# Heavy- and light-chain edits in an antibody Fv against a DUF2218 domain-containing protein

The target is a DUF2218 domain-containing protein from *Donghicola*; the sequence used may be one domain of it.

Target sequence: MKTFTIFRTDNASRYLQQLCKHFQHKTEVVFTATEGRCVFDVATAQMIAGDDLLKVTIEAEDAAGLERGQNVIWKHLERFAFRESLPAPDWQIV

Starting antibody Fv, heavy and light variable domains: VH: QVQLQQSGAELVRPGTSVKVSCKASGYTFTSYLMEWIKQRPGQGLEWIGVIITGYNIPNYNEKFRVKATLTADKSSSTAYMQLSSLTSDDSAVYFCARFPFNYWGQGTLVTVSA VL: DIVMTQAAPSVPVTPGESVSISCRSSKSLDDEFFPIRLFWFLQRPGQSPQVLIYRLSERASGVPDRFSGSGSGTAFTLRISRVEAEDVGVYYCMQHLTTLRTFGSGTRLEIK

Residues are numbered sequentially along each chain shown. Structures and outcomes alike are computed, not measured: the effect of each edit is inferred from how a structure prediction model rates the modelled interface. "The parent" means the best design so far, beginning with the starting design.

The target site combines helical residues (Q24, R68, V72, K75, H76, R79), strand residues (V30, R37, V39, F40) and loop residues (H25 to E28, D41, V42, E61). It is mixed in character, with greasy patches among many charges, mostly positive on the helices. In the starting model, heavy L33, V50, I52 and Y55 pack around target E28, V30 and V39, while heavy R98 forms a salt bridge with target E61. Light F33 and F34 cover the helical side. Light D31, E32, E58 and R101 pair with target K26, R79, R68 and E28, respectively.

## 1. Heavy L33F

The edit L33F, in CDR-H1 of the heavy chain, is predicted to weaken binding, so the parent keeps L33. In the parent, L33 packs on target E28 and V39. The model gives F33 no dependable placement against the target. A plausible reason is shape: the flat aromatic ring may fit this spot less well than leucine's compact, branched side chain.

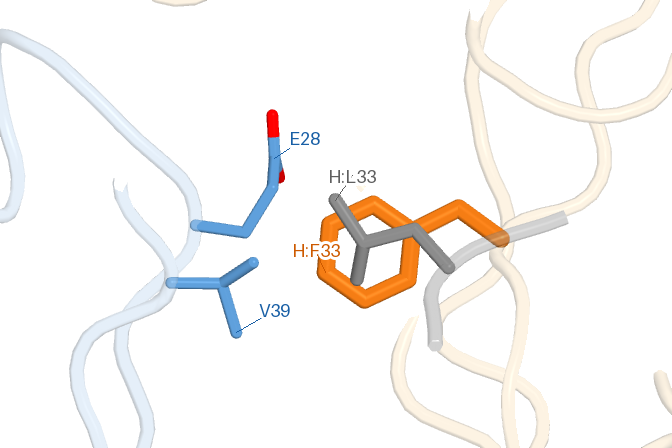
Heavy L33F with target residues E28 and V39; the old side chain is gray, the new one orange and the target blue. Throughout, dashed lines are the polar contacts of just the one model drawn; the discussion ignores those that don't recur across predictions.

## 2. Heavy F99S

In CDR-H3, the edit F99S is computed to be neutral, neither helping nor harming to any clear degree, and the parent is retained. F99 packs on target D41, whereas the small, polar S99 makes no lasting contact. Elsewhere, the backbone of heavy T30 gains a hydrogen bond to target R37 and heavy N59 gains one to target E28, while light T99 no longer packs on E28. The new hydrogen bonds may offset the lost ring contact.

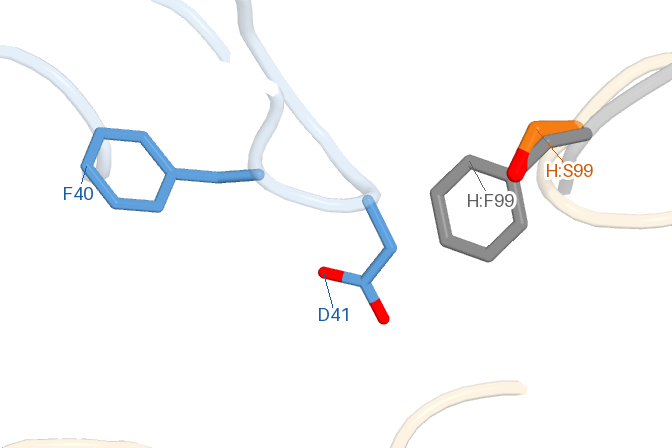
Heavy F99S, shown with target residues F40 and D41.

## 3. Heavy Y55I

The CDR-H2 edit Y55I is predicted to be harmful, and Y55 stays in the parent. The tyrosine packs on target V30, a strand residue. Isoleucine is also hydrophobic, yet it has no confident position in the model. Greasiness alone therefore seems insufficient here; the larger aromatic surface of tyrosine may matter.

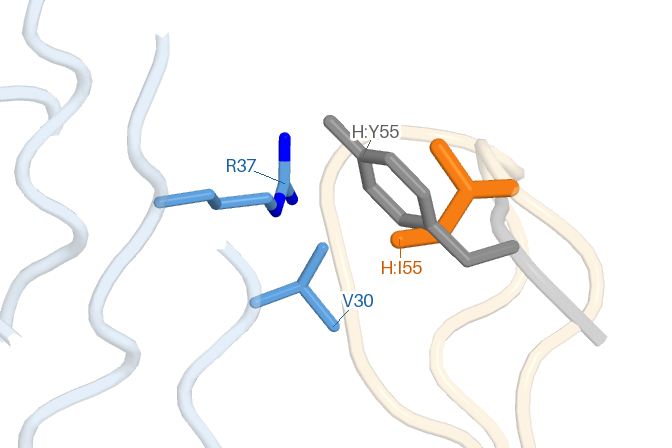
Heavy Y55I, shown with target residues V30 and R37.

## 4. Light R55K and light L56V

Two neighboring CDR-L2 edits, R55K and L56V, are together predicted to strengthen binding, and both are carried into the new parent. R55 packs on target D41 and V42 but lies near the like charge of target R68. K55 loses that packing and remains near R68, and position 56 has no steady target contact before or after. The gains lie in the heavy chain: the T30 backbone hydrogen-bonds to target R37, S31 hydrogen-bonds to target E59, and Y55 packs on R37. The local contacts don't explain the improvement, and this variant cannot say which edit is responsible.

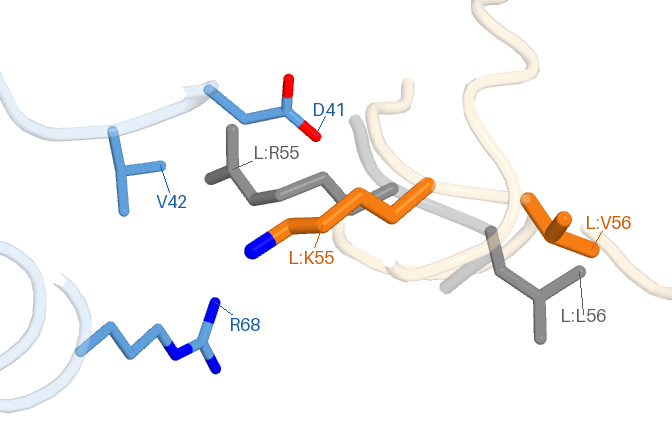
Light R55K and L56V, shown with target residues D41, V42 and R68.

## 5. Heavy L33G and light F34Y

This variant joins L33G in the heavy chain to F34Y in CDR-L1 of the light chain. The pair is predicted to diminish binding greatly, and neither edit is kept. L33 packs on target E28 and V39, and F34 on target F23, K26 and F40; neither replacement is placed confidently. Glycine has no side chain to fill the L33 site, and tyrosine brings a polar hydroxyl to a largely greasy one. Either change could contribute, but their effects are not separated.

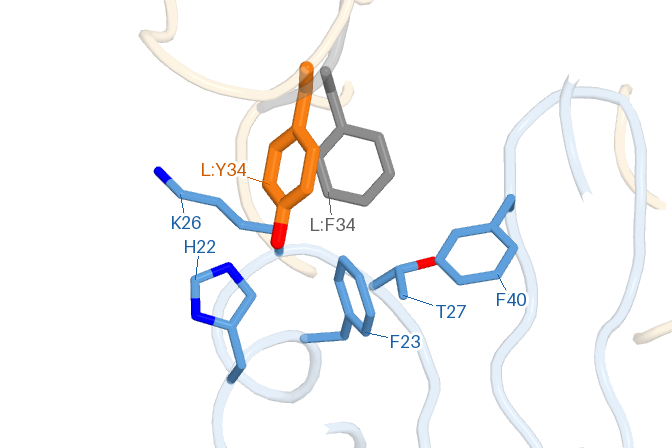
Light F34Y, with the variant laid onto the earlier design's pose, near target residues H22, F23, K26, T27 and F40.

## 6. Heavy I57R and light L97M

The edits I57R in CDR-H2 and L97M in CDR-L3 are jointly computed to be unfavorable, so the parent is unchanged. Both original residues touch the target only lightly, I57 at V30 and L97 at K26. Neither new side chain settles into a reliable position. Placing a charged arginine near hydrophobic V30 is a likely problem, though the share due to L97M is unknown.

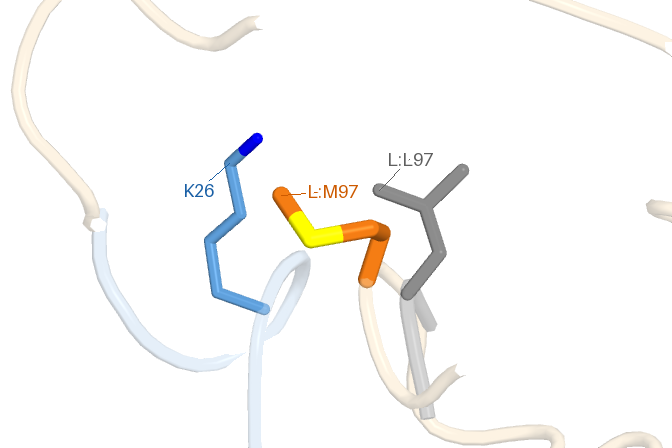
Light L97M, shown with target residue K26.

## 7. Heavy V50E and light F34W

With V50E in CDR-H2 and F34W in CDR-L1, binding is predicted to weaken severely, and both edits are dropped. V50 packs on target E28, and F34 lies against target F23, K26 and F40. No trustworthy contact is modelled for either replacement. Glutamate would bring a negative charge towards the negative E28, while tryptophan is bulkier than the phenylalanine it replaces. Both are reasonable suspects, and the variant doesn't distinguish them.

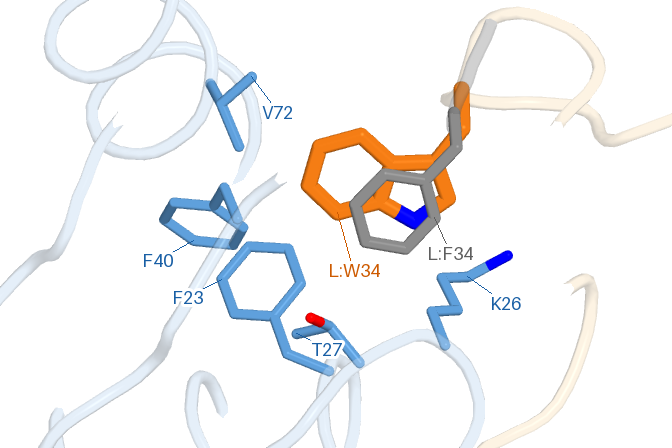
Light F34W, shown with target residues F23, K26, T27, F40 and V72.

## 8. Light F33Y and light R37T

The CDR-L1 edits F33Y and R37T are, as a pair, predicted to be very harmful, and the parent remains as it was. F33 packs on target H22, H76 and R79. R37 does several jobs: its side chain hydrogen-bonds to the backbone of target K26 and to T27, and it packs on and forms a salt bridge with D41. Neither Y33 nor T37 has a confident placement. Threonine is short and uncharged, so it cannot replace the salt bridge, but the cost of F33Y alone remains open.

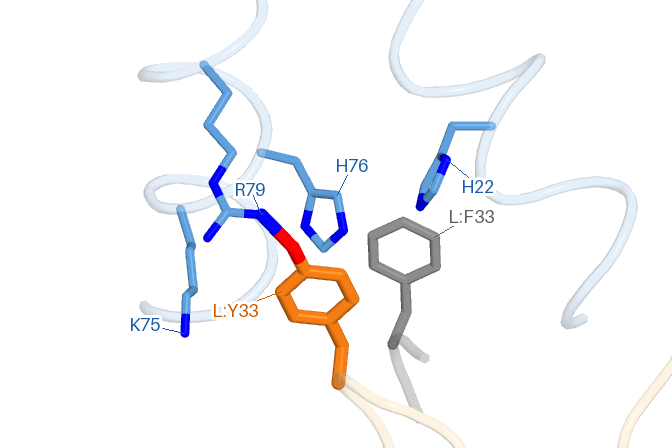
Light F33Y, shown with target residues H22, K75, H76 and R79.

## 9. Heavy L33M

The single edit L33M is predicted to diminish binding strongly, and L33 stays. The leucine's packing on target E28 and V39 is not reliably reproduced by M33. Methionine is hydrophobic too, but longer and unbranched, which again suggests that side-chain shape matters here as well as greasiness.

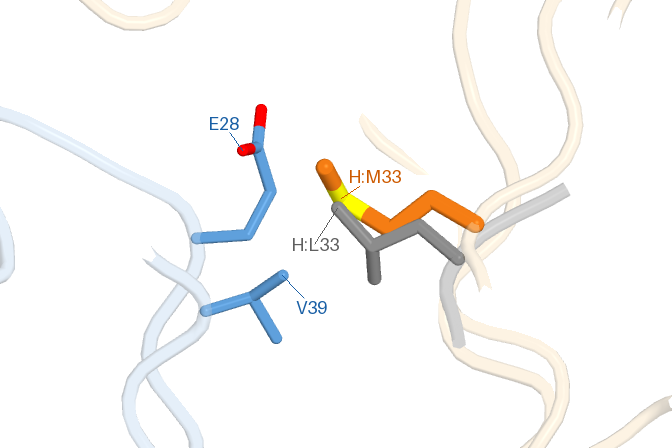
Heavy L33M, shown with target residues E28 and V39.

## 10. Light L97V

In CDR-L3, L97V is computed to be highly unfavorable, and the parent keeps L97. This is a small change between two hydrophobic residues, at a position that only grazes target K26. The model finds no confident pose for V97. So slight a contact doesn't explain so large a predicted loss.

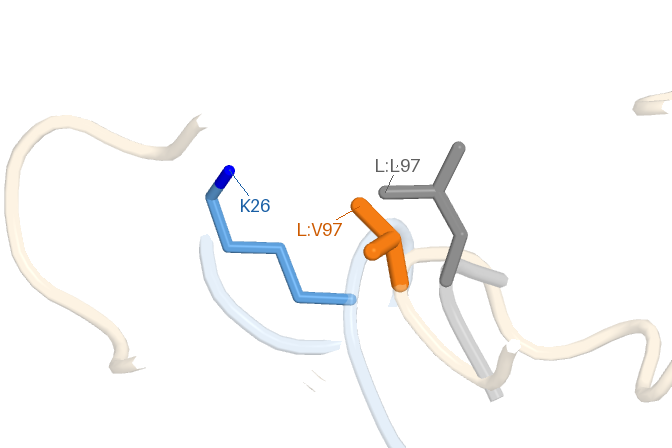
Light L97V, shown with target residue K26.

## 11. Light K55R

The edit K55R, which restores arginine while V56 stays in place, is predicted to boost binding and enters the new parent. K55 offers only its closeness to the like-charged target R68. R55 is still near R68, but it forms a salt bridge with target D41 and packs on V42. Light E32 also gains a salt bridge with target R79. In exchange, heavy S31 loses its hydrogen bond to E59, heavy Y55 its packing on R37, and light R37 its salt bridge with D41. The D41 pairing may outweigh these losses. This parent differs from the starting design only by L56V, so that edit is predicted to be helpful beside R55, though no direct contact shows why.

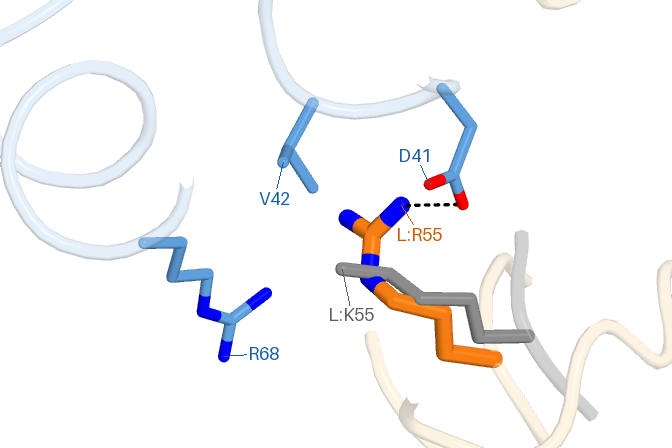
Light K55R, shown with target residues D41, V42 and R68.

## 12. Heavy N59K

The CDR-H2 edit N59K is predicted to weaken binding, and N59 is retained. N59 lightly touches target E28; K59 lightly touches Q24, T27, E28 and V29. Lysine's positive charge might be expected to suit E28, yet no salt bridge is modelled. The wider but weak contacts don't account for the result.

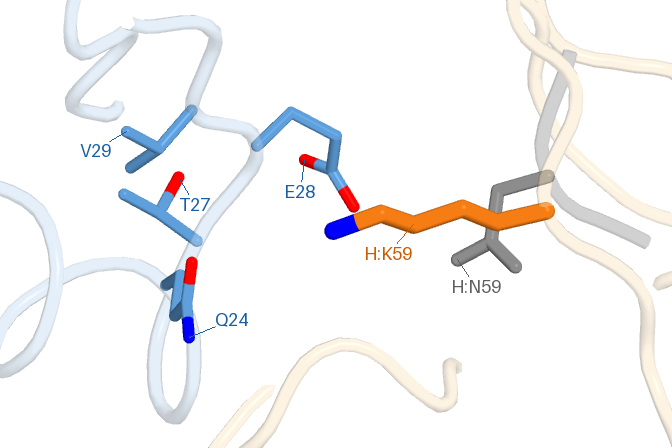
Heavy N59K, shown with target residues Q24, T27, E28 and V29.

## 13. Heavy I57D

I57D, a single edit in CDR-H2, is computed to be strongly unfavorable, so I57 stays in the parent. Here I57 packs on target V30, and D57 has no dependable position. Exchanging a greasy side chain for a charged one beside a valine probably removes a favorable hydrophobic contact.

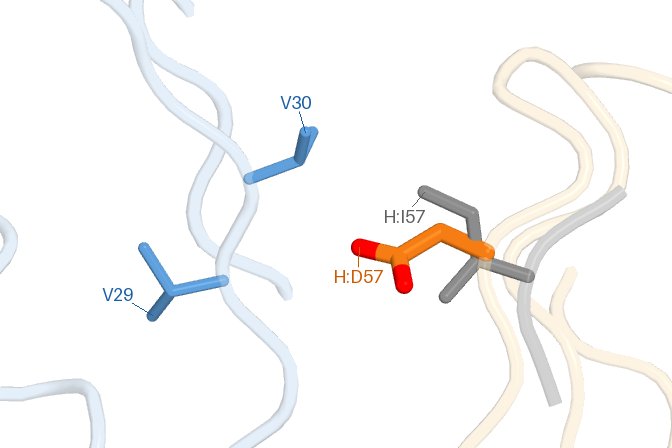
Heavy I57D, shown with target residues V29 and V30.

## 14. Light T98Y

The CDR-L3 edit T98Y is predicted to be harmful and is not adopted. Both T98 and Y98 merely graze target H25 and K26, so the larger aromatic residue gains no real footing. Meanwhile, the salt bridge between light E32 and target R79 disappears, which may contribute to the loss.

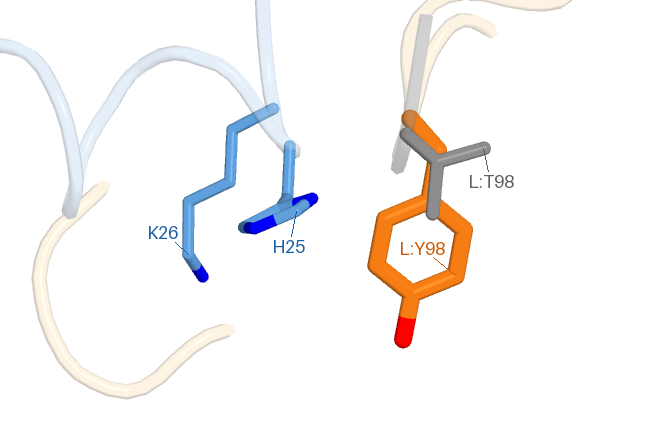
Light T98Y, shown with target residues H25 and K26.

## 15. Light F34L and light L97H

The light-chain edits F34L and L97H are together predicted to strengthen binding, and both pass into the new parent. F34 packs on target F23, K26, F40 and V72; L34 keeps all but F23. H97, like L97, only skims K26, while light T99 newly packs on K26. Leucine preserves the hydrophobic character of position 34 with a smaller side chain, which may suit the site. The share due to each edit is unresolved.

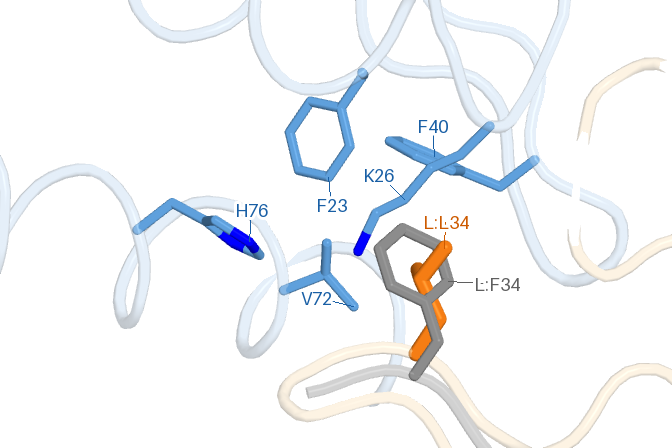
Light F34L, shown with target residues F23, K26, F40, V72 and H76.

## 16. Light P35E

The CDR-L1 edit P35E is computed to be favorable, and E35 joins the parent. P35 scarcely reaches target R68, whereas E35 packs on it and forms a salt bridge with it. Heavy Y32 also gains a hydrogen bond to target E61. The likely reason is charge: a negative residue now faces a positive one that also lies near light R55.

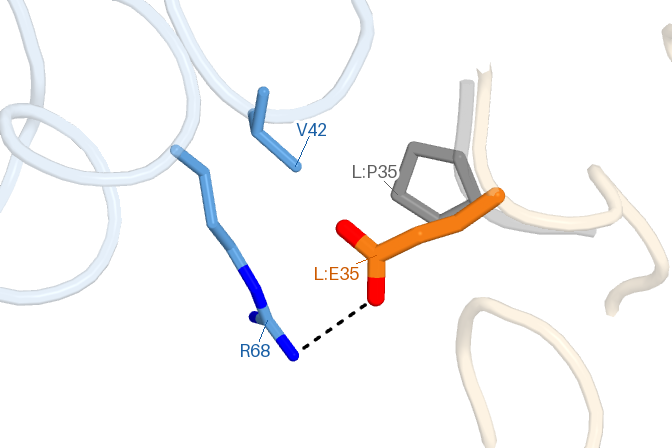
Light P35E, shown with target residues V42 and R68.

## 17. Heavy S31N and heavy I52L

Combining S31N in CDR-H1 with I52L in CDR-H2 is predicted to be essentially harmless, with no clear gain, and the parent is kept. The backbone of S31 hydrogen-bonds to target R37; N31 only brushes R37 and E59. L52 packs on target E28 and V30, just as I52 does, consistent with their similar size and greasiness. Heavy I57 no longer packs on V30, but these changes have little net predicted effect.

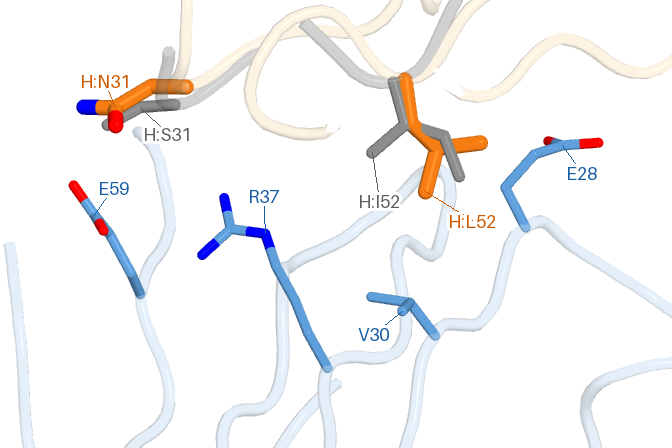
Heavy I52L and S31N, shown with target residues E28, V30, R37 and E59.

## 18. Heavy I57V and heavy N102D

The edits I57V in CDR-H2 and N102D in CDR-H3 are jointly predicted to diminish binding sharply, and the parent stands. V57 still packs on target V30, and position 102 has no steady target contact in either version. Light R37 gains a hydrogen bond to target T27, and light R55 packs on D41. However, heavy R98 loses its salt bridge with target E61, and heavy F99 its packing on F40. The new negative charge in CDR-H3 may disturb that loop, but the two edits are not separated.

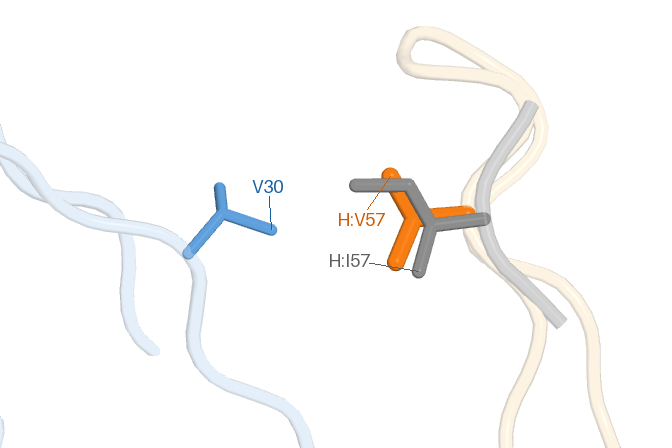
Heavy I57V, shown with target residue V30.

## The overall best design

The best design is the parent formed at variant 16. It differs from the starting design by four light-chain edits, F34L, P35E, L56V and L97H; R55 is back to its original identity and the heavy chain is unchanged. Its binding is predicted to be far stronger than that of the starting design, with a confident modelled interface.

Final design, heavy and light variable domains: VH: QVQLQQSGAELVRPGTSVKVSCKASGYTFTSYLMEWIKQRPGQGLEWIGVIITGYNIPNYNEKFRVKATLTADKSSSTAYMQLSSLTSDDSAVYFCARFPFNYWGQGTLVTVSA VL: DIVMTQAAPSVPVTPGESVSISCRSSKSLDDEFLEIRLFWFLQRPGQSPQVLIYRVSERASGVPDRFSGSGSGTAFTLRISRVEAEDVGVYYCMQHHTTLRTFGSGTRLEIK

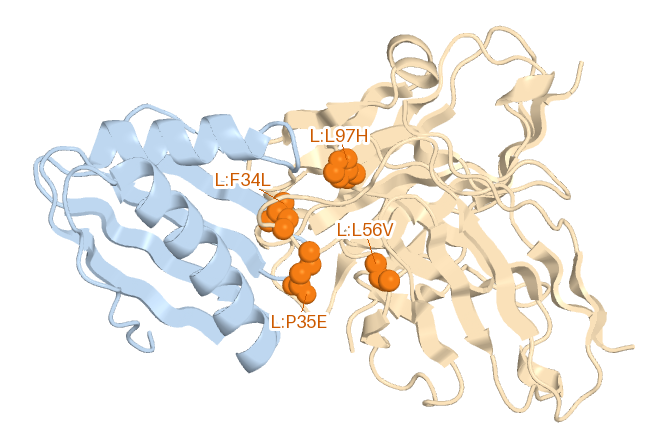
The whole final complex, with the target pale blue, the binder pale orange and the side chains that differ from the start as orange spheres.

## What this target wants from a binder

The predictions favor a greasy heavy-chain surface against target E28, V30 and V39. Heavy L33 is best left as leucine: phenylalanine and methionine each score worse alone, and glycine does so in a pair. Y55 is favored over isoleucine. At position 57, isoleucine is favored over aspartate; arginine and valine appear only in unfavorable pairs, so their own effects are uncertain. I52 seems to tolerate leucine, and F99 tolerates serine.

On the light chain, position 34 calls for a hydrophobic side chain. Leucine belongs to a favorable pair, while tyrosine and tryptophan belong to unfavorable ones, so the preference is suggestive. Position 97 is sensitive despite its slight contact: valine is clearly disfavored alone, and histidine is known to work only alongside L34.

Charge should be matched residue by residue. Glutamate at light 35 suits target R68, and arginine at light 55 is favored over lysine, with target D41 as its partner. The modelled salt bridges from light D31, E32, E58 and R101 and from heavy R98 also look worth preserving, although none of these residues is edited here. Light R37 deserves the same caution, since its only replacement is tested together with F33Y.

The predictions advise against putting acidic residues beside V30, and they raise the same concern, less certainly, beside E28. They also caution against assuming that added size or charge helps: T98Y and N59K bring more bulk or charge, but no firm new contact. Finally, L56V shows that a residue without direct target contact can still matter to the predicted result.